# Fitting a minibinder to a bacterial BolA family protein

This site on a bacterial BolA family transcriptional regulator mixes oily and charged chemistry. Its helices and strands place leucine, isoleucine, alanine and tyrosine beside arginines, histidines and acidic groups. A binder has to cover the nonpolar patches while offering partners to the polar groups it takes away from water.

Target sequence: MPVSAQQIETRLREVLDPVVLAVQDDSHLHAGHAGAREGRHFSVHVVSQRFHGLSRLARHRLVYDALAPLIPQGIHALALRTQAPDET

Starting minibinder, 73 residues: GPYIMTLKADEIDTMEEVIKLIELHLEYIPPYIMIEGEPVSVFLVEFKGKKYLLIVRKDKNGKVIVLKKIDLN

The predicted pose of the binder on its target:
Amino acid sequence: MPVSAQQIETRLREVLDPVVLAVQDDSHLHAGHAGAREGRHFSVHVVSQRFHGLSRLARHRLVYDALAPLIPQGIHALALRTQAPDET
Amino acid sequence: GPYIMTLKADEIDTMEEVIKLIELHLEYIPPYIMIEGEPVSVFLVEFKGKKYLLIVRKDKNGKVIVLKKIDLN
Repeated sequence: MPVSAQQIETRLREVLDPVVLAVQDDSHLHAGHAGAREGRHFSVHVVSQRFHGLSRLARHRLVYDALAPLIPQGIHALALRTQAPDET
Repeated sequence: GPYIMTLKADEIDTMEEVIKLIELHLEYIPPYIMIEGEPVSVFLVEFKGKKYLLIVRKDKNGKVIVLKKIDLN
């Protein structure tokens, strides 16, 4: 089965204990990209205390690591907005 | 299969950091395109409101080498 926004949301809640989480499937907005095969495109806004003190790259790594089981199932692109609670 | 990957670097300040995000991405989704026996990746990058097509490969140490950067604006 294709990866879904709900699966991503469930996994991020389990791993990052976010205070704010919004996952949106943006695949229809990227229709027409060149390529023989398209995976799924997602936008993720996640606010988690686990990001406190981390660089933007380190925060992105935490998200990629959390989603590692799902990435092979069809996550092609992630647009990430990563914040600690004191940054909102 | 081979396709263009999209990277939206909305919260990233420099192209150097964009390259590191590409390196991170490739840890999880390896290159699918072979050009002259070398695996390469093609990224559509949105960075500071502009779009670029980056053709990249990895060197033997896993570092990303930008082969071509095409300004799409």

Each round makes one or two replacements in the working design, the best binder found up to that point. All structures and binding effects here are computed, and it would take experiments to confirm them.

Round 1. Changing binder methionine 5 to arginine leaves computed binding about the same. Methionine, in the first strand, rests against target His76, whereas arginine only grazes target Ile75 and His76. The binder shifts, gaining one contact but losing others, including the hydrogen bond from its His25 to target Tyr64. The starting design is kept.

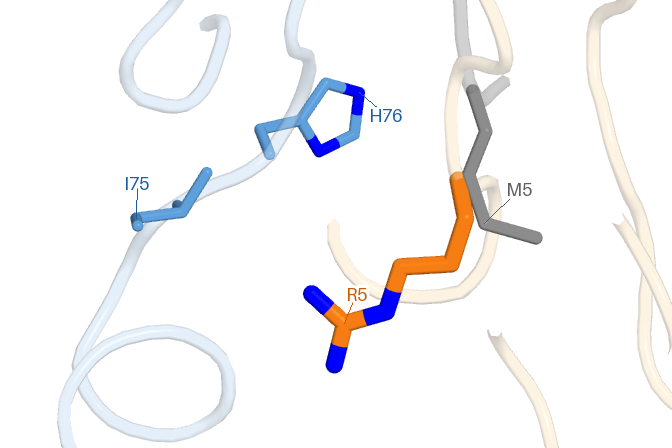
Binder methionine 5 (gray) to arginine (orange), with target Ile75 and His76 in blue. The close-ups each come from a single predicted structure, whose polar contacts are dashed; some don't hold up in repeat predictions, and the text doesn't count them.

Round 2. With threonine 6 changed to methionine and leucine 24 to asparagine, the binder comes out behind in the prediction. Leu24, in its first helix, lies against target His60, Arg61 and Tyr64, so a polar amide may be a poor substitute. The variant cannot be placed reliably on the target, however, leaving no new contacts to test that idea. Both replacements are dropped.

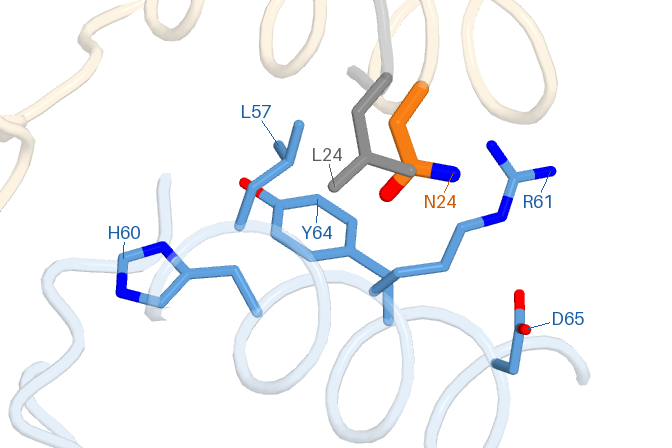
Binder leucine 24 to asparagine, with target Leu57, His60, Arg61, Tyr64 and Asp65.

Round 3. Tyrosine 3 to asparagine, together with threonine 6 to glutamine, makes no clear predicted difference. The binder's tyrosine touches target Arg37 and His76; asparagine gives up the former and hydrogen bonds to the latter, possibly an even trade. Glutamine, like threonine, only skims the target. Neither is adopted.

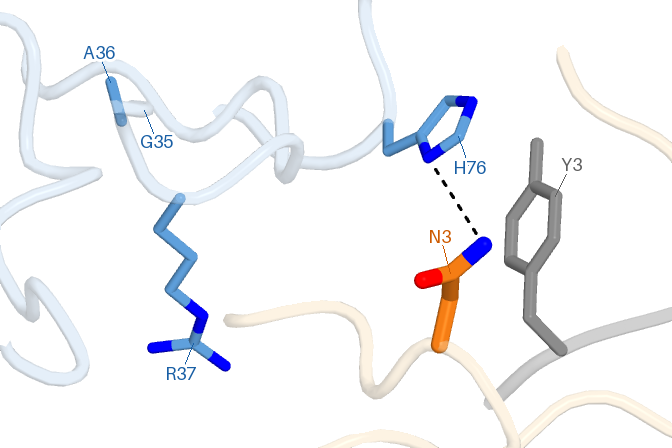
Binder tyrosine 3 to asparagine, with target Gly35, Ala36, Arg37 and His76.

Round 4. Lysine 20 to valine comes out level in the prediction. Both side chains reach from the binder's first helix to target Leu57, which suggests that lysine contributes through its hydrocarbon stem more than its charge. Lysine stays.

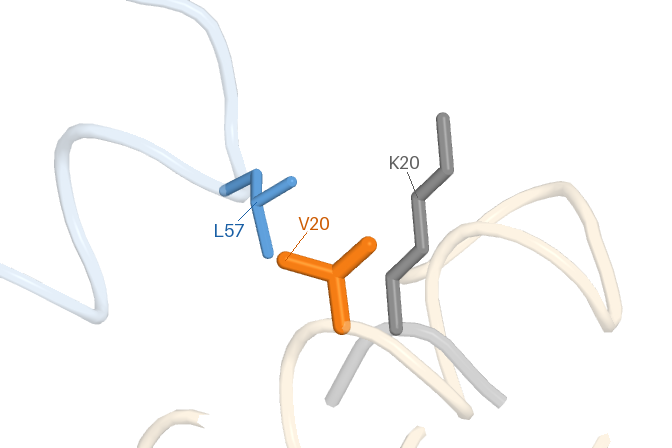
Binder lysine 20 to valine, with target Leu57.

Round 5. Tyrosine 3 to histidine is expected neither to help nor to hurt. The smaller ring loses the contact with target Arg37 and hardly reaches target His76, so the tyrosine's packing seems to contribute little. The working design is unchanged.

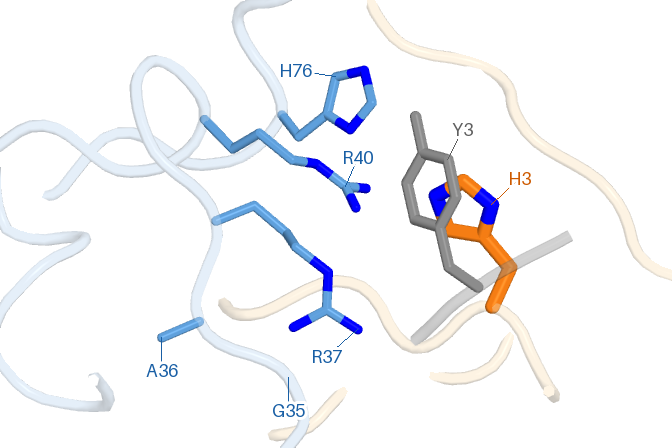
Binder tyrosine 3 to histidine, with target residues including Arg37, Arg40 and His76.

Round 6. Combining threonine 6 to methionine with leucine 24 to tryptophan leaves computed binding roughly steady. Binder Met6 settles against target His30, His41 and Ala77 and forms a backbone hydrogen bond with target His76. Binder Trp24 covers target Leu57 and Arg61 but no longer His60 or Tyr64. The pair is not kept, but it differs from round 2 only at position 24, pointing to asparagine as the liability there.

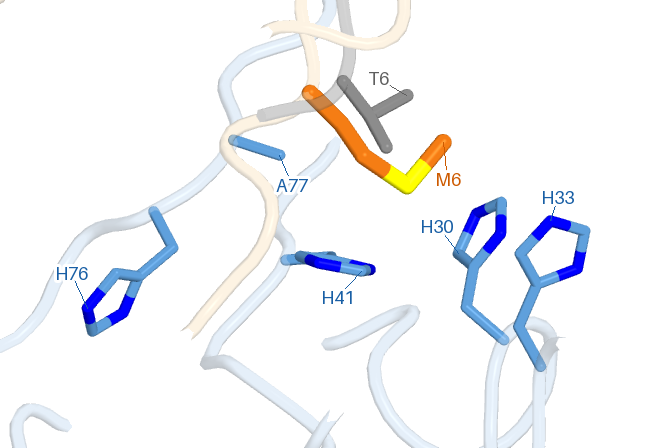
Binder threonine 6 to methionine, with target His30, His33, His41, His76 and Ala77.

Round 7. Tyrosine 28 to alanine, paired with leucine 44 to phenylalanine, ties with the working design in the prediction. Alanine retains contact with target Ile71 but loses target Tyr64, Ala68 and the hydrogen bond to Asp65. Binder position 44 makes no lasting contact either way. Gains elsewhere, such as binder Ile29 meeting target Pro72, may compensate. The pair is set aside.

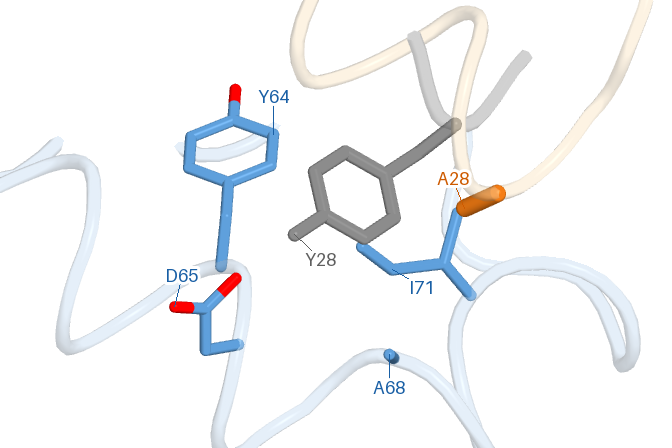
Binder tyrosine 28 to alanine, with target Tyr64, Asp65, Ala68 and Ile71.

Round 8. When glutamate 27 and glutamate 46 both change to lysine, computed binding goes down. Binder Glu27 forms a salt bridge with target Arg61, and lysine puts a positive charge beside that arginine instead. Binder position 46 loses a faint contact with target His30. Repulsion is a plausible cause, though this round cannot separate the replacements. Both glutamates stay.

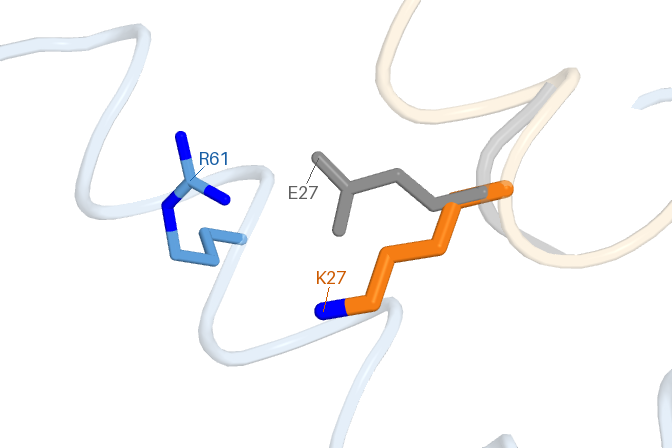
Binder glutamate 27 to lysine, with target Arg61.

Round 9. Tyrosine 3 to threonine is about equal by the score and is not retained. Threonine merely brushes target His76. Since asparagine and histidine are also tolerated, this binder loop position appears not to need a large aromatic ring.

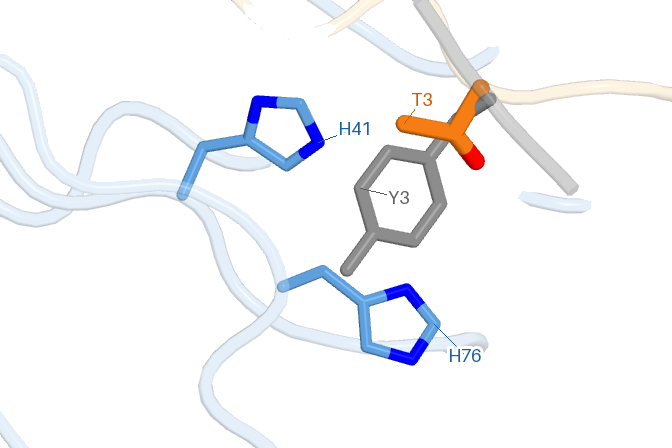
Binder tyrosine 3 to threonine, with target His41 and His76 and the old binder overlaid on the new pose.

Round 10. Leucine 24 to isoleucine is expected to give a stronger binder. The side chain keeps target Arg61 and Tyr64 as partners and exchanges His60 for Leu57. Isoleucine is the same size as leucine but branches nearer the backbone, so the gain probably reflects a better fit to the target helix. Ile24 enters the working design.

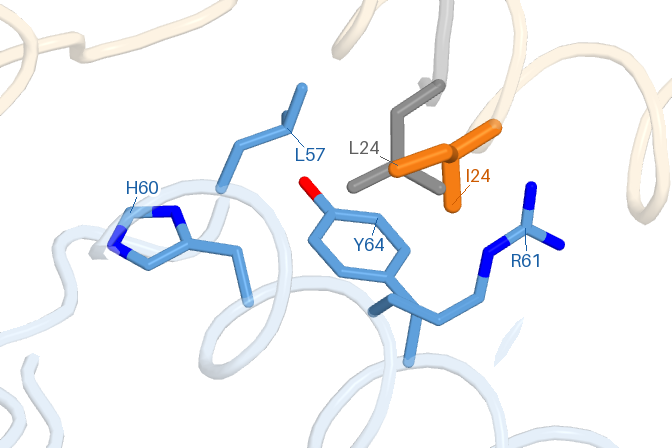
Binder leucine 24 to isoleucine, with target Leu57, His60, Arg61 and Tyr64.

Round 11. Changing methionine 5 and leucine 21 both to tyrosine has little effect on computed binding. Each ring inherits the old partners: target His76 for position 5, target Leu57 and His60 for position 21. Binder Glu11 and Glu17 gain salt bridges to target Arg56, but Glu11 loses its hydrogen bond to target His60, perhaps offsetting the benefit. Neither tyrosine is kept.

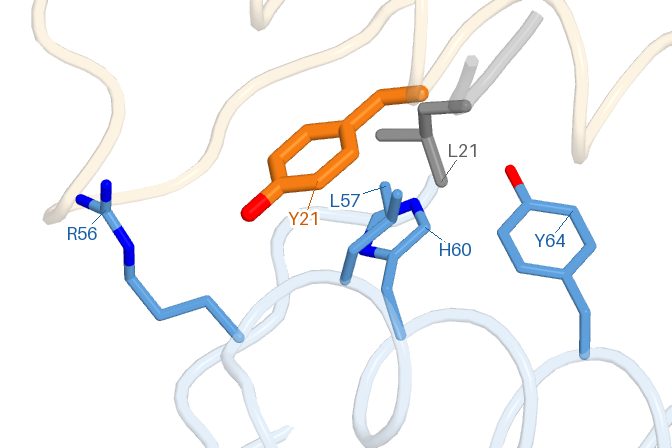
Binder leucine 21 to tyrosine, with target Arg56, Leu57, His60 and Tyr64.

Round 12. Methionine 5 to threonine plus leucine 21 to serine is inferior by the score. Threonine contacts target Ala77 in place of His76, serine scarcely reaches target Leu57 and His60, and the binder shifts. Lost nonpolar packing at position 21 is a reasonable explanation, although it is not tested alone. The pair is discarded.

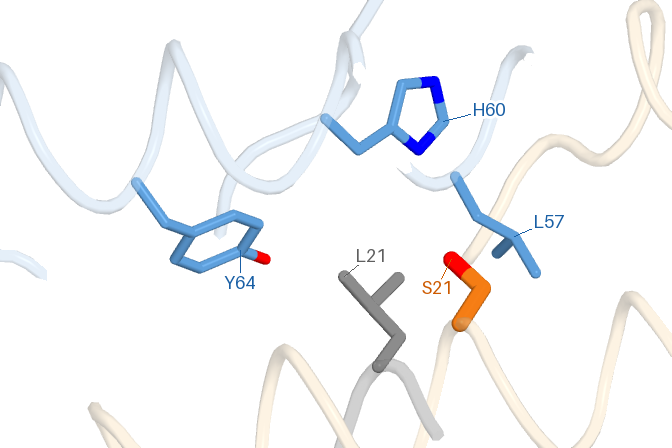
Binder leucine 21 to serine, with target Leu57, His60 and Tyr64.

Round 13. Glutamate 17 to aspartate comes out ahead in the prediction. The replacement shortens a side chain in the binder's first helix while preserving its charge. Both versions only graze target Leu57, so the contacts do not explain the gain. Asp17 is carried forward.

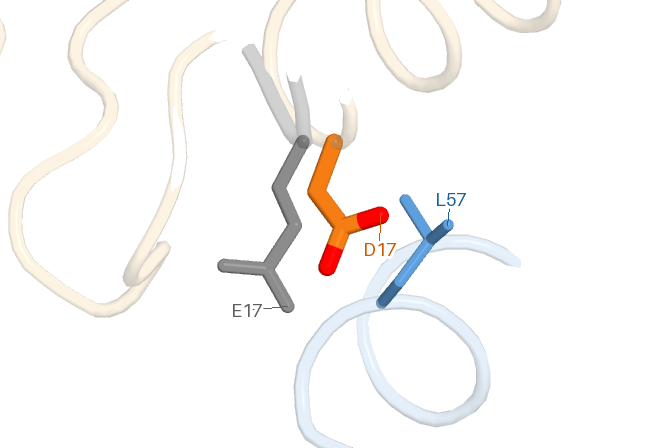
Binder glutamate 17 to aspartate, with target Leu57.

Round 14. With isoleucine 29 changed to arginine and isoleucine 65 to threonine, computed binding goes up. Arg29, in a binder loop, keeps the contact with target Ile71, adds Pro72 and hydrogen bonds to the backbone of target Ile75. Arginine suits such a spot because its stem can pack while its tip donates hydrogen bonds. The binder's first strand also gains contacts. Binder position 65 has no stable target partner but could act indirectly, so credit goes to the pair, and both are kept.

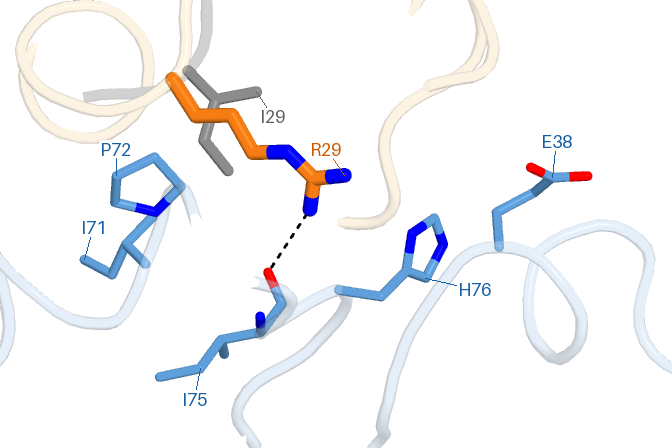
Binder isoleucine 29 to arginine, with target Glu38, Ile71, Pro72, Ile75 and His76.

Round 15. Glutamate 27 to lysine, now alone, leaves the prediction essentially unchanged. The salt bridge to target Arg61 disappears, and lysine lightly touches target Asp65. The bridge therefore looks dispensable here, and the loss in round 8 may involve binder position 46 or the earlier sequence. Glutamate remains.

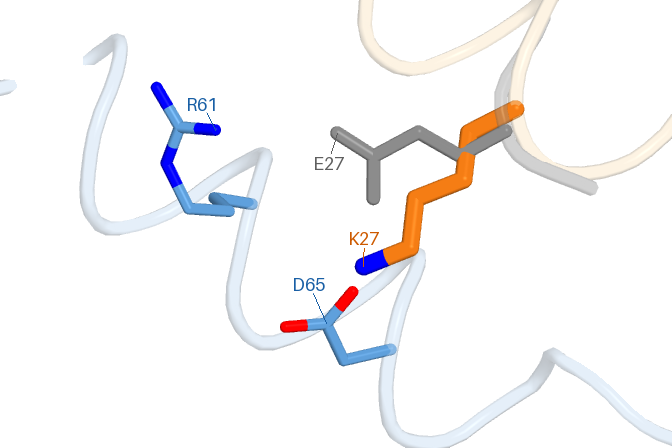
Binder glutamate 27 to lysine, with target Arg61 and Asp65.

Round 16. Glutamate 11 to serine, with leucine 44 to glutamine, is expected to hurt. From a binder loop, Glu11 lies against target Arg56 and Arg81 and hydrogen bonds to target Arg56, His60 and Thr82. Serine keeps none of these bonds, while binder position 44 loses only a marginal contact with target His33. The broken network is the likelier cause, and neither replacement is adopted.

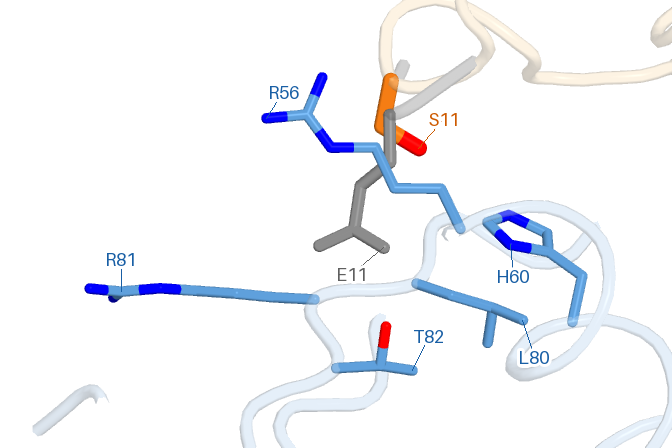
Binder glutamate 11 to serine, with target Arg56, His60, Leu80, Arg81 and Thr82.

Round 17. Lysine 8 to aspartate, combined with proline 31 to arginine, is superior by the score. Where proline has no lasting partner, binder Arg31 forms a salt bridge with target Glu38. Binder Asp8 keeps only target Ala79, giving up other packing and a hydrogen bond to target His30. Meanwhile, binder His25 hydrogen bonds to target Tyr64, and binder Arg29 to the backbone of target Glu38. These gains may outweigh the losses, and both replacements join the working design.

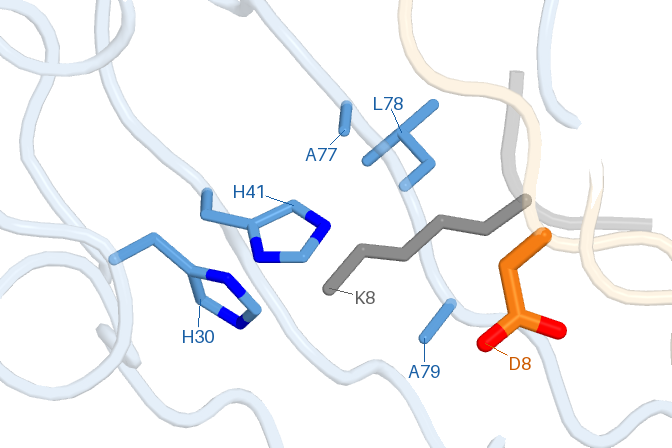
Binder lysine 8 to aspartate, with target His30, His41, Ala77, Leu78 and Ala79.

Round 18. Leucine 21 to tyrosine, on its own, is expected to give a much weaker binder. Locally, tyrosine adds a hydrogen bond to the backbone of target Leu57 and packing against target His60. Farther away, binder Thr6 loses its hold on target His76 and Ala77, and binder Glu11 its packing against target Arg56. Tyrosine is tolerated in round 11, so the cost of its bulk may depend on the surrounding sequence. Leucine stays.

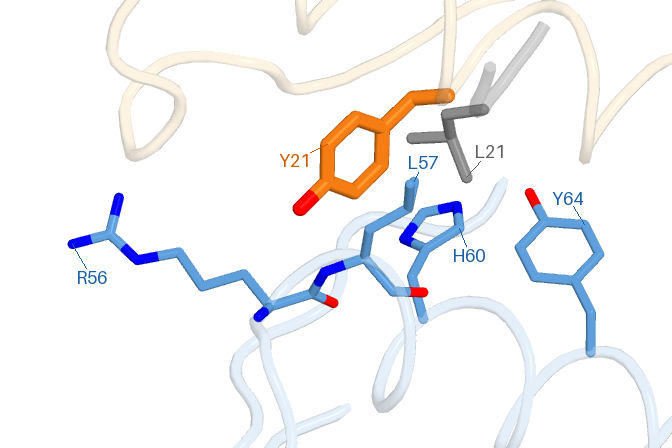
Binder leucine 21 to tyrosine, with target Arg56, Leu57, His60 and Tyr64.

Round 19. Proline 2 to aspartate, together with glutamate 11 to tryptophan, comes out far behind in the prediction. Binder position 2 has only glancing contacts to lose. Tryptophan still lies against target Arg56 and His60 but forfeits the hydrogen bonds to target His60 and Thr82. As with serine, the missing carboxylate is the probable cause, though again it is not isolated. Both are rejected.

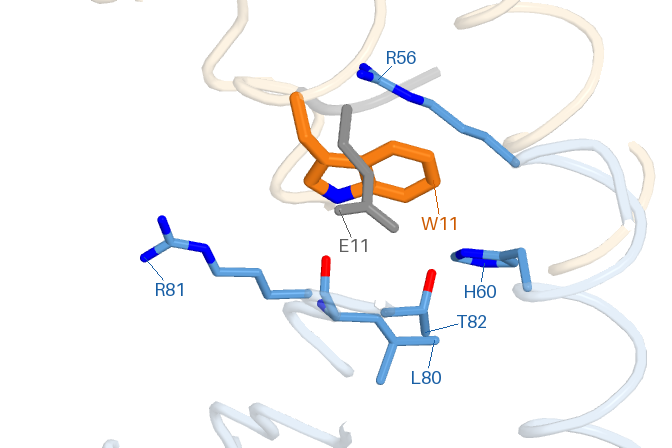
Binder glutamate 11 to tryptophan, with target Arg56, His60, Leu80, Arg81 and Thr82.

The best design overall is the one from round 17, carrying Asp8, Asp17, Ile24, Arg29, Arg31 and Thr65. It is expected to be a much stronger binder than the starting design, and its interface is modelled with confidence.

Final sequence: GPYIMTLDADEIDTMEDVIKLIEIHLEYRPRYIMIEGEPVSVFLVEFKGKKYLLIVRKDKNGKVTVLKKIDLN

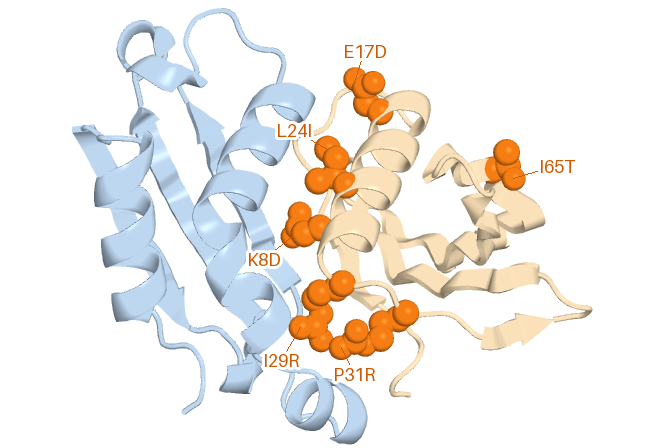
The final complex, with the target pale blue, the binder pale orange and side chains that differ from the start as orange spheres.

For this target, the predictions favor a binder helix with medium-sized nonpolar side chains, Leu21 and Ile24, facing target Leu57, Arg61 and Tyr64. Polar anchors flank that patch. On one side, binder Glu11 hydrogen bonds to target His60 and Thr82. On the other, binder Arg29 and Arg31, each introduced as part of a pair, form salt bridges with target Glu38. Binder Thr6 and Asp8 extend the interface along target His76, Ala77 and Ala79, and aspartate is preferred to glutamate at binder position 17 for reasons that remain unclear.

Binder positions 3, 5, 20 and 27 tolerate the single replacements tried, despite their contacts in the models. The predictions disfavor designs that put small polar residues at positions 21 or 24 or give up glutamate at 11. They also warn against tyrosine at 21, where extra local contacts can come with losses across the rest of the interface.